The target was lactoylglutathione lyase from Gammaproteobacteria, an enzyme of methylglyoxal detoxification. Its site comprised two helices, the loop following the second helix, and a nearby strand and turn. The binder was an antibody Fv.

Target sequence: MITSLAHIGLRTQNIAAAREFYRSLGFEPQRHIEIEEARGTIVVQFMQIQGTVLELYQLPWQTDARAPQDSGIDHLAWQVADLPAAERWIISLGYPLVEGPCDHPAGCRYFMIAGPDGERVEFLQPLNR

Starting binder: VH: QVQLVQSGAEVKKPGSSVKVSCKASGGSLRYLNISWVRQAPGQGLEWMGGIIISSGFANYAQKFQGRVTITADESTSTAYMELSSLRSEDTAVYYCARKIFIPPLNVQKVVWGQGTMVTVSS VL: QSVLTQPPSVSGAPGQRVTISCTGGNSYNFGKNPVHWYQQLPGAAPKLLIYGNSVRTSGVPDRFSGSQSGTSASLAITGLQADDEADYYCQSYDAKKFTTFFGGGTQLTVL

Here is the predicted structure of the unmutated complex.
């Protein structure tokens, strides 16, 4: 029986850039683990924001990025209290919007950016309805 | 690739104003911030202020508050920096710059304009 | 005048290691804002070398490294080459306040 979300695993081709990207969004680095094996060193960095944990990991043998059309998890959405302020904040960090801002039929206003590995990252604010 | 092209060198008298332009090519200014940085001869880099194009939100270094105005015209993809009440110590190269993060597999970059020499002499 | 303090100059011989320090002034706290490093060759605009304390930009060799230790940050260059002769600036950026500070700059001479 599932009791909670433990973490979300995110594969990266540049863990230093991924770590800094999520740190700039307010994530705090946690454990850092390096695992030696025959093909090289696997590097793992746990990142946490308000109890949610991302597991960033880099495989030394990975040479190809995931294609945008691949099935699977499309994005992670993060709630913000003030979407216009979040937009200014994100733009000031140098992250261009890849979608929005716009209203969503599900009752929120949102925008999206892309992470260093092309992963889609959404920021949303529930509408007052 | 986005480039920033600045207006040409200017010679100004003390007490006058200068307005330097910074035109973006190869993209829109809509989702960008533009910073203005100057460098006097033989001196270091000095941040003057910046603007977030989409909102028009601008902020200025305290040293320049009241003398500097940073604006943008999204229709021409051009940002402007105007410095008033010029003094001889305002003689410098003035740069515009933008911070950009280009996914995928990209790290953060800063794109600089070529610089604009402003000479203030009596 | 500068919130961030750097030594005015450093020097080293080819093949050696040098470090350039960047320390915050009385009212400035690095702990929440990462440090960025720029290289400026003579007559050129500055070039971002390292951001987020330690992340190298594209094309920057791994003999360039950055670190932060509480109240100071450091840029290290190993295997020093003649082409490394330049001015180096640290920068701190507060994205919430949209405010930037540069260090005074350090002239690196390769002897």
């Amino acid at each position: 029986m599932i009791t909670s979300l433990a973490h979300i695993g995110l594969r990266t081709q540049n863990i230093a850039a991924a770590r800094e990207f999520y740190r700039s969004l307010g994530f705090e680095p946690q454990r850092h683990i390096e695992i030696e094996e025959a093909r090289g060193t696997i590097v793992v960095q746990f990142m946490q924001i308000q109890g949610t944990v991302l597991e960033l990991y880099q495989l030394p043998w990975q040479t190809d990025a995931r294609a945008p059309q691949d099935s699977g998890i499309d994005h992670l959405a993060w709630q913000v209290a003030d979407l216009p302020a979040a937009e200014r904040w994100i733009i000031s960090l140098g992250y261009p919007l890849v979608e929005g801002p716009c209203d969503h039929p599900a009752g929120c206003r949102y925008f999206m950016i892309a992470g260093p590995d092309g992963e889609r990252v959404e920021f949303l604010q529930p509408l007052n309805r | 690739q986005v480039q920033l092209v600045q207006s040409g060198a200017e010679v100004k008298k003390p007490g006058s104003s200068v307005k330097v332009s910074c035109k973006a090519s190869g993209g829109s200014l809509r989702y960008l911030n533009i910073s203005w940085v100057r460098q006097a001869p033989g001196q270091g880099l000095e941040w003057m202020g910046g603007i977030i194009i989409s909102s028009g939100f601008a902020n200025y270094a305290q040293k320049f508050q009241g003398r500097v105005t940073i604006t943008a015209d999204e229709s021409t993809s051009t940002a402007y920096m105007e410095l008033s009440s010029l003094r001889s110590e305002d003689t410098a190269v003035y740069y515009c710059a933008r911070k950009i993060f280009i996914p995928p597999l990209n790290v953060q970059k800063v794109v600089w304009g070529q610089g604009t020499m402003v000479t203030v002499s009596s | 005048q500068s919130v961030l303090t750097q030594p005015p100059s450093v020097s080293g011989a080819p093949g050696q290691r040098v470090t350039i320090s960047c320390t915050g002034g009385n009212s400035y706290n690095f702990g929440k804002n990462p440090v960025h490093w720029y290289q400026q060759l003579p007559g050129a605009a500055p070039k971002l070398l390292i951001y987020g304390n330690s992340v190298r930009t594209s094309g920057v060799p791994d003999r360039f490294s950055g670190s932060q230790s509480g109240t100071s940050a450091s840029l290290a260059i190993t295997g020093l080459q003649a082409d490394d002769e330049a001015d180096y600036y640290c920068q701190s950026y507060d994205a919430k306040k949209f405010t930037t500070f540069f260090g005074g700059g350090t002239q690196l001479t390769v002897l």

Every structure and outcome here came from computation, and none was measured. Numbering runs sequentially along each chain rather than by an antibody scheme. H: and L: mark the binder's heavy and light chains, and target residues carry no prefix.

In the starting model, the light chain covered Ala16, Ala17, Glu20 and Arg23 on the first helix. Both chains met the second, with H:Tyr31, H:Ile52 and H:Phe57 around Arg88 and Ile91, and CDR-L3 at Ser92. H:Phe101 of CDR-H3 lay among Phe21, Tyr95, Gly115 and Pro116, its backbone hydrogen-bonded to that of Gly94. Each candidate was compared with its parent, the best design up to that point.

The first candidate combined H:N33A, H:S55Q and H:N106R, and predicted binding was greatly reduced. H:Asn33 had hydrogen-bonded to the Ser92 backbone, H:Asn106 had grazed Pro116, and H:Ser55 had no regular partner. The candidate could not be placed reliably on the target, so its contacts offered no explanation, and the parent stayed.

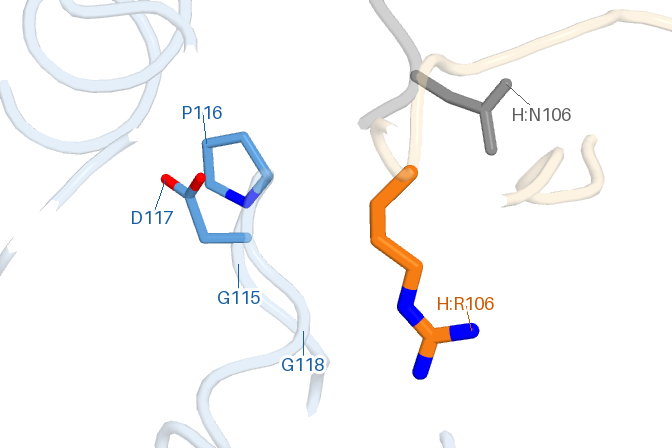
H:N106R near Gly115, Pro116, Asp117 and Gly118, with the old side chain gray, the new one orange and target residues blue. Throughout, dashed lines are the polar contacts of just the one model drawn; the description keeps to bonds found in a majority of the models.

H:K99R alone reduced predicted binding and was dropped. The lysine had rested against Gly94, whereas the arginine gave no dependable model of the complex. The charge was conserved, so the broader guanidinium group may have fitted poorly among this parent's side chains.

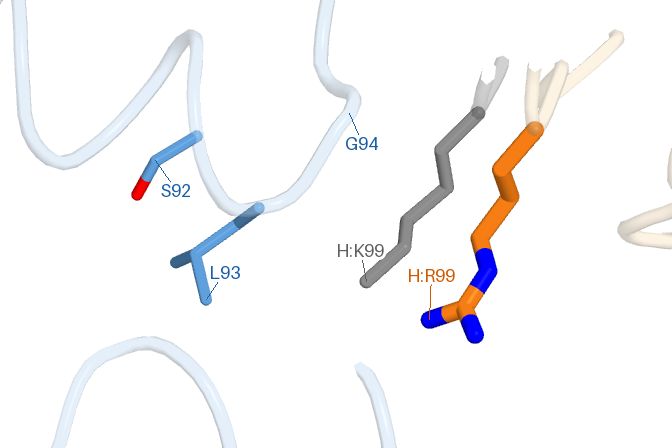
H:K99R beside Ser92, Leu93 and Gly94.

With H:F101T, L:V55F and L:F98N, predicted binding fell steeply. This set removed the aromatic rings lying against Phe21 and Ser92, and put a bulky one where a valine had met Ala16, Ala17 and Glu20. The binding mode became uncertain. Lost nonpolar contact and crowding were both plausible causes, and the set was discarded.

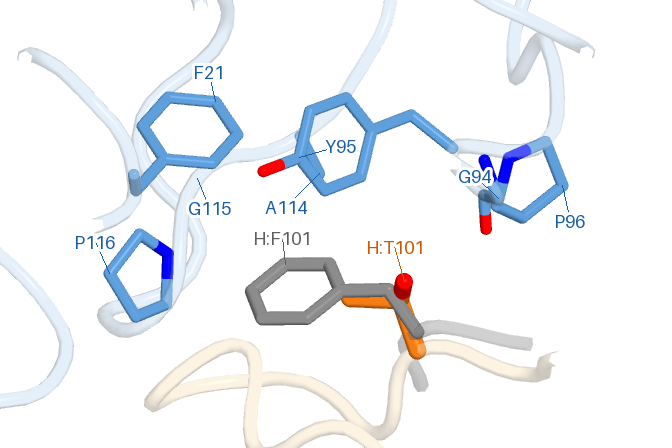
H:F101T overlaid on the parent's pose, among Phe21, Gly94, Tyr95 and Pro116.

L:Y93N lowered predicted binding and was not kept. The tyrosine had both leaned on Ser92 and hydrogen-bonded to its backbone, but the asparagine held no lasting contact. Asparagine can also form hydrogen bonds, so the likely problem was its shorter reach and lack of a ring.

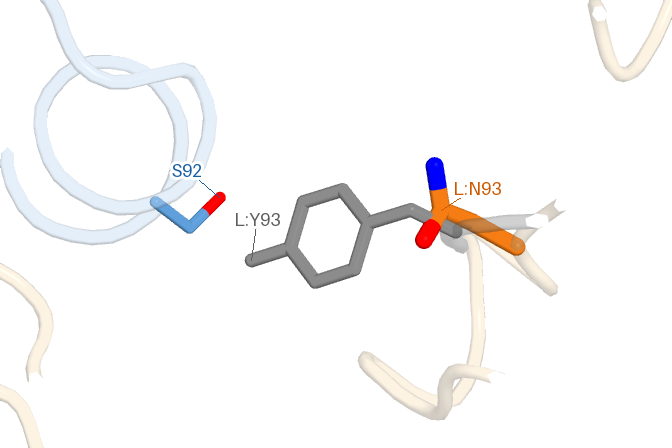
L:Y93N next to Ser92.

A large drop in predicted binding followed H:Y31V, H:F57L, H:P104L and L:Y93F. H:Tyr31 had covered Ile91 and Leu97, H:Phe57 had lain against Arg88, and H:Pro104 had skimmed the turn at Pro116. Phenylalanine at L:93 lacked the hydroxyl for bonding to Ser92. No trustworthy pose emerged to separate these effects, and the parent remained.

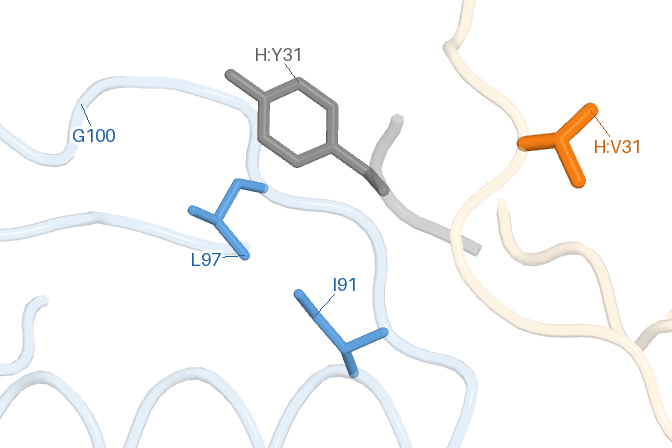
H:Y31V overlaid on the parent's pose, near Ile91, Leu97 and Gly100.

H:F57I, H:F101H, H:N106M and L:K32Y also left predicted binding much reduced, with no convincing placement, and were set aside. H:Asn106 and L:Lys32 had only brushed Pro116 and Arg23. The two phenylalanines were likelier losses, since isoleucine offers Arg88 no flat face and histidine is more polar than the ring it replaced beside Phe21.

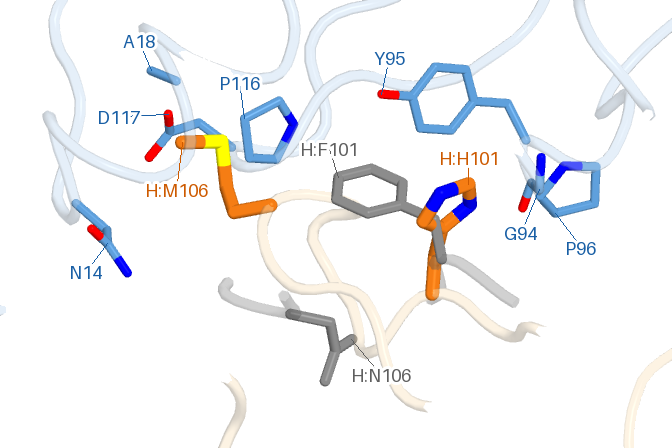
H:F101H and H:N106M overlaid on the parent's pose, near Asn14, Gly94, Tyr95 and Pro116.

The next candidate carried H:N33A, H:K99R, H:P104G and H:L105E, and predicted binding improved. H:Ala33 gave up the Ser92 hydrogen bond and sat lightly against Ile91 and Ser92, while H:Arg99 met Leu93 instead of Gly94. H:Gly104 formed a backbone hydrogen bond with Pro116, perhaps because glycine freed the loop from proline's constraint. Like the leucine before it, H:Glu105 had no consistent partner. Elsewhere, L:Lys96 gained contact with Trp89.

This became the parent, although H:K99R had been unfavorable alone and H:N33A had belonged to an unfavorable set. The smaller residue at H:33 may have made room for arginine, but that pairing was never tested by itself.

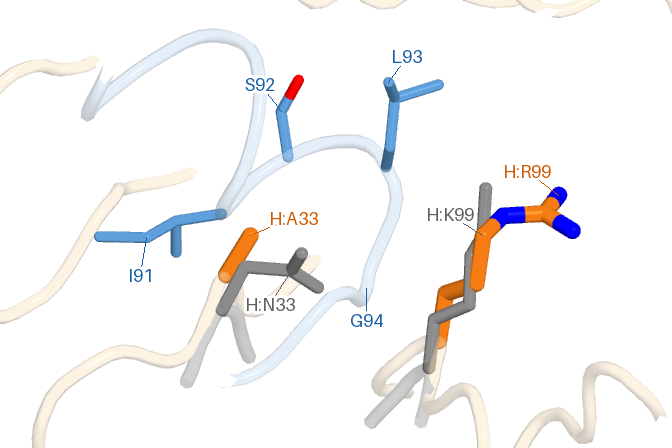
H:K99R and H:N33A beside Ile91, Ser92, Leu93 and Gly94.

H:S54R, H:R99V and L:G52L together reduced predicted binding. The binder shifted to a different pose, in which H:Val99 met Gly94 and Pro96 rather than Leu93, and H:Arg54 lost the serine's faint contact with Ile91. L:Leu52 pressed against Glu20, Phe21 and Tyr95, where glycine had only grazed Glu20. Its bulk may have displaced the binder, so new contacts did not necessarily mean a better fit. The parent was retained.

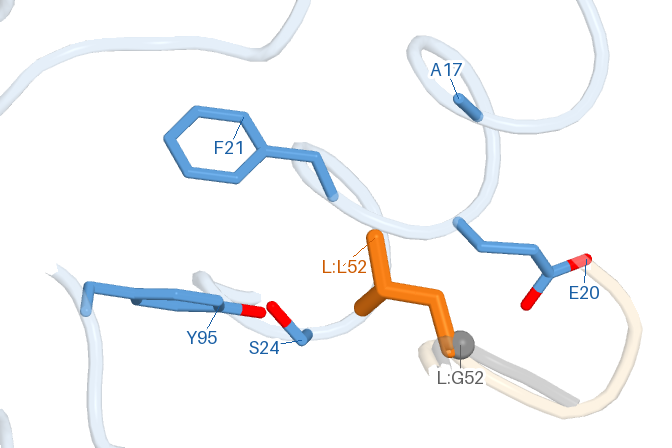
L:G52L near Glu20, Phe21 and Tyr95, with the parent overlaid on the new pose.

Predicted binding dropped sharply with H:I52V, H:F101Y, H:N106S and L:Y51R, and none was kept. These mutations shortened a side chain against Arg88, added a hydroxyl to the ring beside Phe21, trimmed a residue near Asn14 and Ala17, and replaced the framework tyrosine lying on Glu20. Arginine might have paired with that glutamate, but the complex was too uncertain to show any such bond.

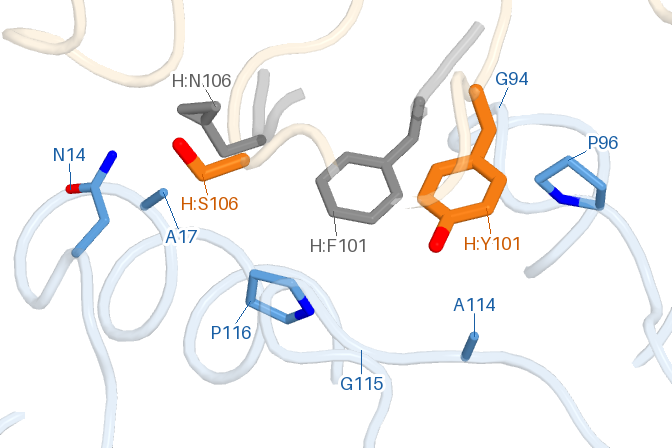
H:F101Y and H:N106S overlaid on the parent's pose, near Asn14, Ala17, Gly94 and Pro116.

The single mutation H:Q108M improved predicted binding and was carried forward. Glutamine had hydrogen-bonded to the Leu93 backbone, whereas methionine settled against Tyr95. H:Phe101 also lost its contact with Gly115. A flexible, nonpolar side chain on the tyrosine ring apparently outweighed both losses.

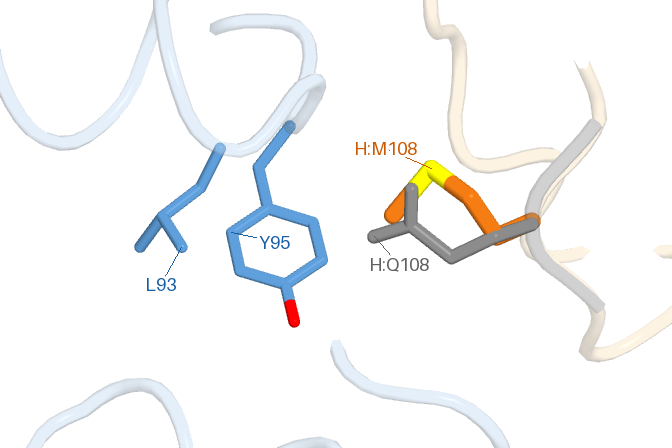
H:Q108M beside Leu93 and Tyr95.

Adding H:L32M, H:S55Q and H:I100V improved predicted binding again and gave a new parent. H:32 remained marginal at Ile91, as did H:100 at Gly94 and Pro96. H:Gln55, however, reached the helix that serine had missed, hydrogen-bonding to Glu87 and Arg88 and lying along the arginine. H:Ser54 gained a bond to Glu87 as well. An amide both donates and accepts hydrogen bonds, which suits this oppositely charged pair. H:S55Q was thus the likeliest contributor, though it was never isolated and had also been in the unfavorable first candidate.

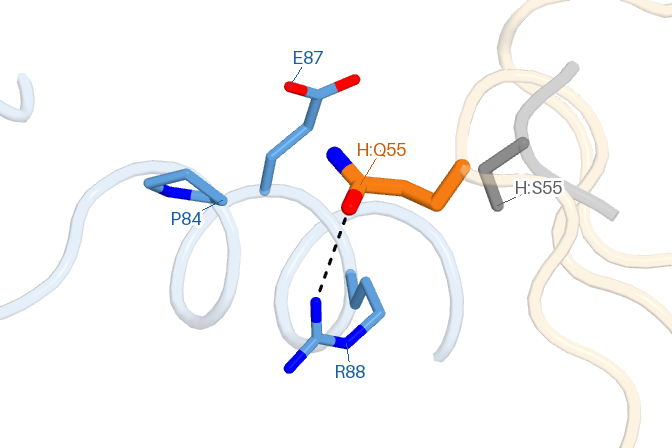
H:S55Q near Pro84, Glu87 and Arg88.

H:A33N, H:M108W and L:K97Q reduced predicted binding greatly and were rejected. The mutated positions revealed little, since H:33 still met Ile91, H:108 still met Tyr95, and L:97 stayed unengaged. Elsewhere, L:Tyr93 traded its bond to the Ser92 backbone for another with the same residue, L:Ala95 lost its bond to Ser92, H:Tyr31 lost contact with Pro101, and L:Phe98 gained Arg88. The larger residues at H:33 and H:108 may have disturbed the fit around the end of the helix.

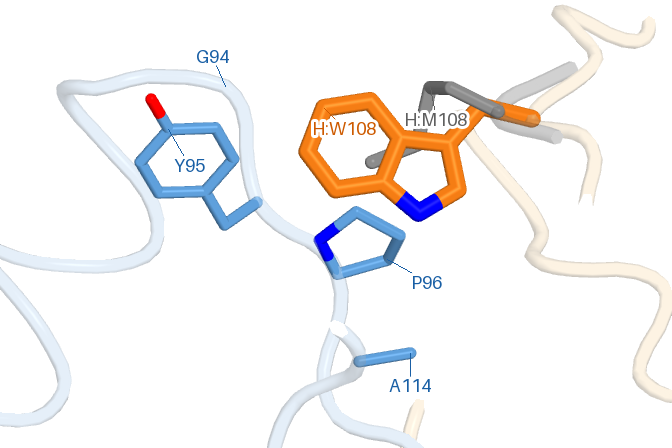
H:M108W near Gly94, Tyr95, Pro96 and Ala114, with the parent overlaid on the new pose.

For H:S54H, H:F101S and L:K32D, predicted binding was reduced, so the parent stood. H:His54 kept the Glu87 hydrogen bond and lay closer against that residue, while L:32 still only brushed Arg23. H:Ser101 preserved the Gly94 backbone bond and the Tyr95 contact but lost Phe21 and Pro116, and H:Pro103 came away from Ala114. The missing ring seemed the most likely cause.

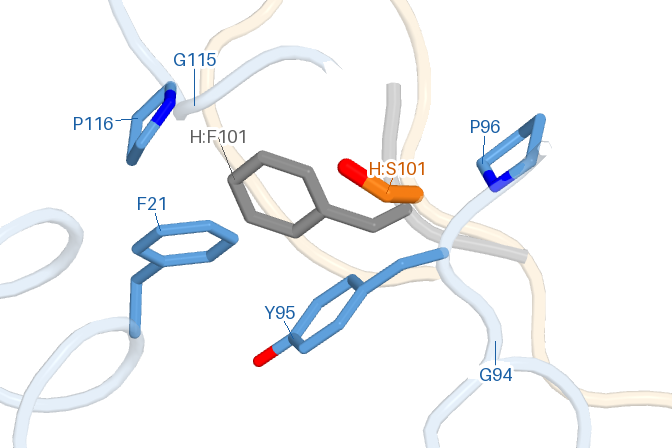
H:F101S among Phe21, Gly94, Tyr95 and Pro116.

L:K96F left predicted binding essentially unchanged and was not adopted. Phenylalanine lay on Trp89 as lysine had, while L:Phe98 lost contact with Ser92. The lysine's aliphatic stem may already have supplied what the tryptophan needed.

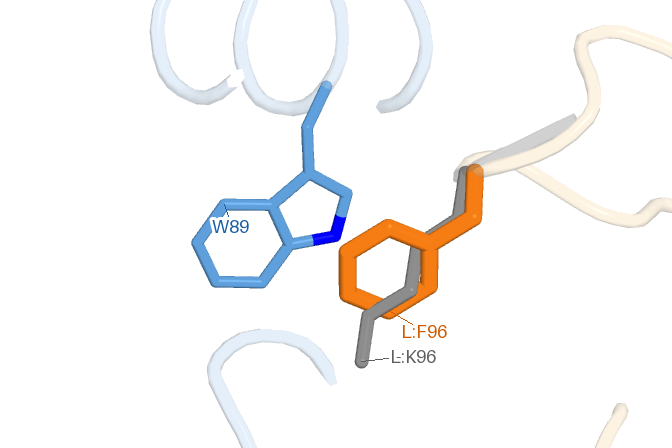
L:K96F against Trp89.

L:G31E made no appreciable difference to predicted binding, and the parent was kept. Glutamate came just within reach of Arg23, where glycine had no regular contact, and L:Phe98 again left Ser92. No salt bridge was evident, and opposite charges at an exposed edge often gain little.

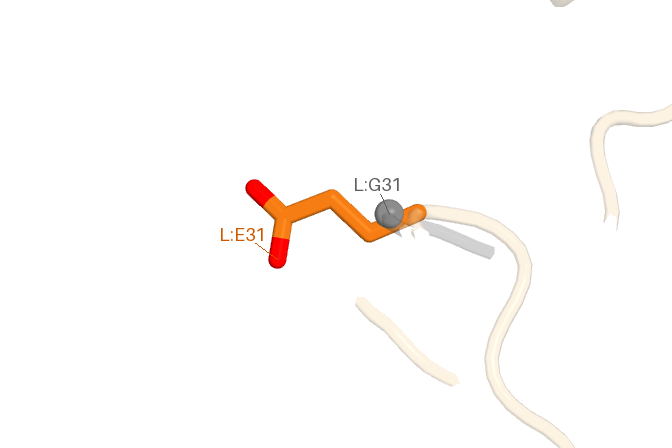
L:G31E, with no target residue close enough to be drawn.

The best design overall therefore carried H:L32M, H:N33A, H:S55Q, H:K99R, H:I100V, H:P104G, H:L105E and H:Q108M, with the light chain unaltered. Its predicted binding was far better than that of the start, and its interface was modelled with confidence.

Final binder: VH: QVQLVQSGAEVKKPGSSVKVSCKASGGSLRYMAISWVRQAPGQGLEWMGGIIISQGFANYAQKFQGRVTITADESTSTAYMELSSLRSEDTAVYYCARRVFIPGENVMKVVWGQGTMVTVSS VL: QSVLTQPPSVSGAPGQRVTISCTGGNSYNFGKNPVHWYQQLPGAAPKLLIYGNSVRTSGVPDRFSGSQSGTSASLAITGLQADDEADYYCQSYDAKKFTTFFGGGTQLTVL

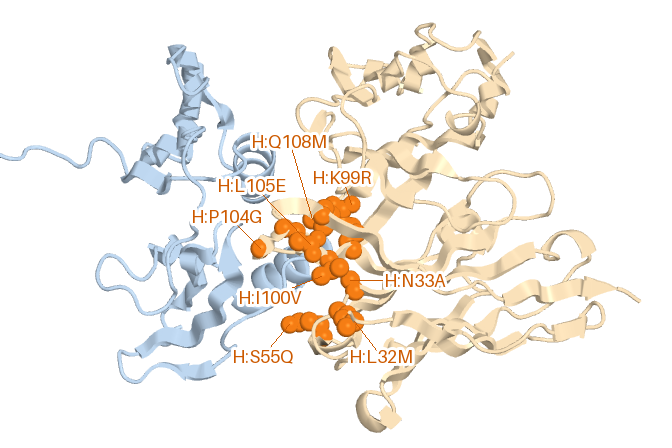
The whole final complex, with the target pale blue, the binder pale orange and side chains that differ from the start as orange spheres.

For this target, the predictions favored nonpolar cover over the Phe21, Tyr95 and Pro116 patch, from phenylalanine at H:101 and methionine at H:108. They also favored a tyrosine at L:93 reaching the Ser92 backbone. Single mutations supported the choices at H:108 and L:93, while the case for H:Phe101 rested on combinations, all of which fared worse without it.

Along the second helix, the preferred model used neutral polar residues at H:54 and H:55 for Glu87 and Arg88. Around Arg88 and Ile91 it kept aromatic rings at H:31 and H:57, isoleucine at H:52 and a small residue at H:33. L:Tyr51, L:Val55 and L:Pro34 held the first helix, and the rim positions L:31 and L:96 tolerated the changes tried without gain. The predictions argued against shortening L:93 or introducing H:Arg99 without its companion mutations and, more tentatively, against stripping interface rings or adding bulk at L:52, L:55 or H:108.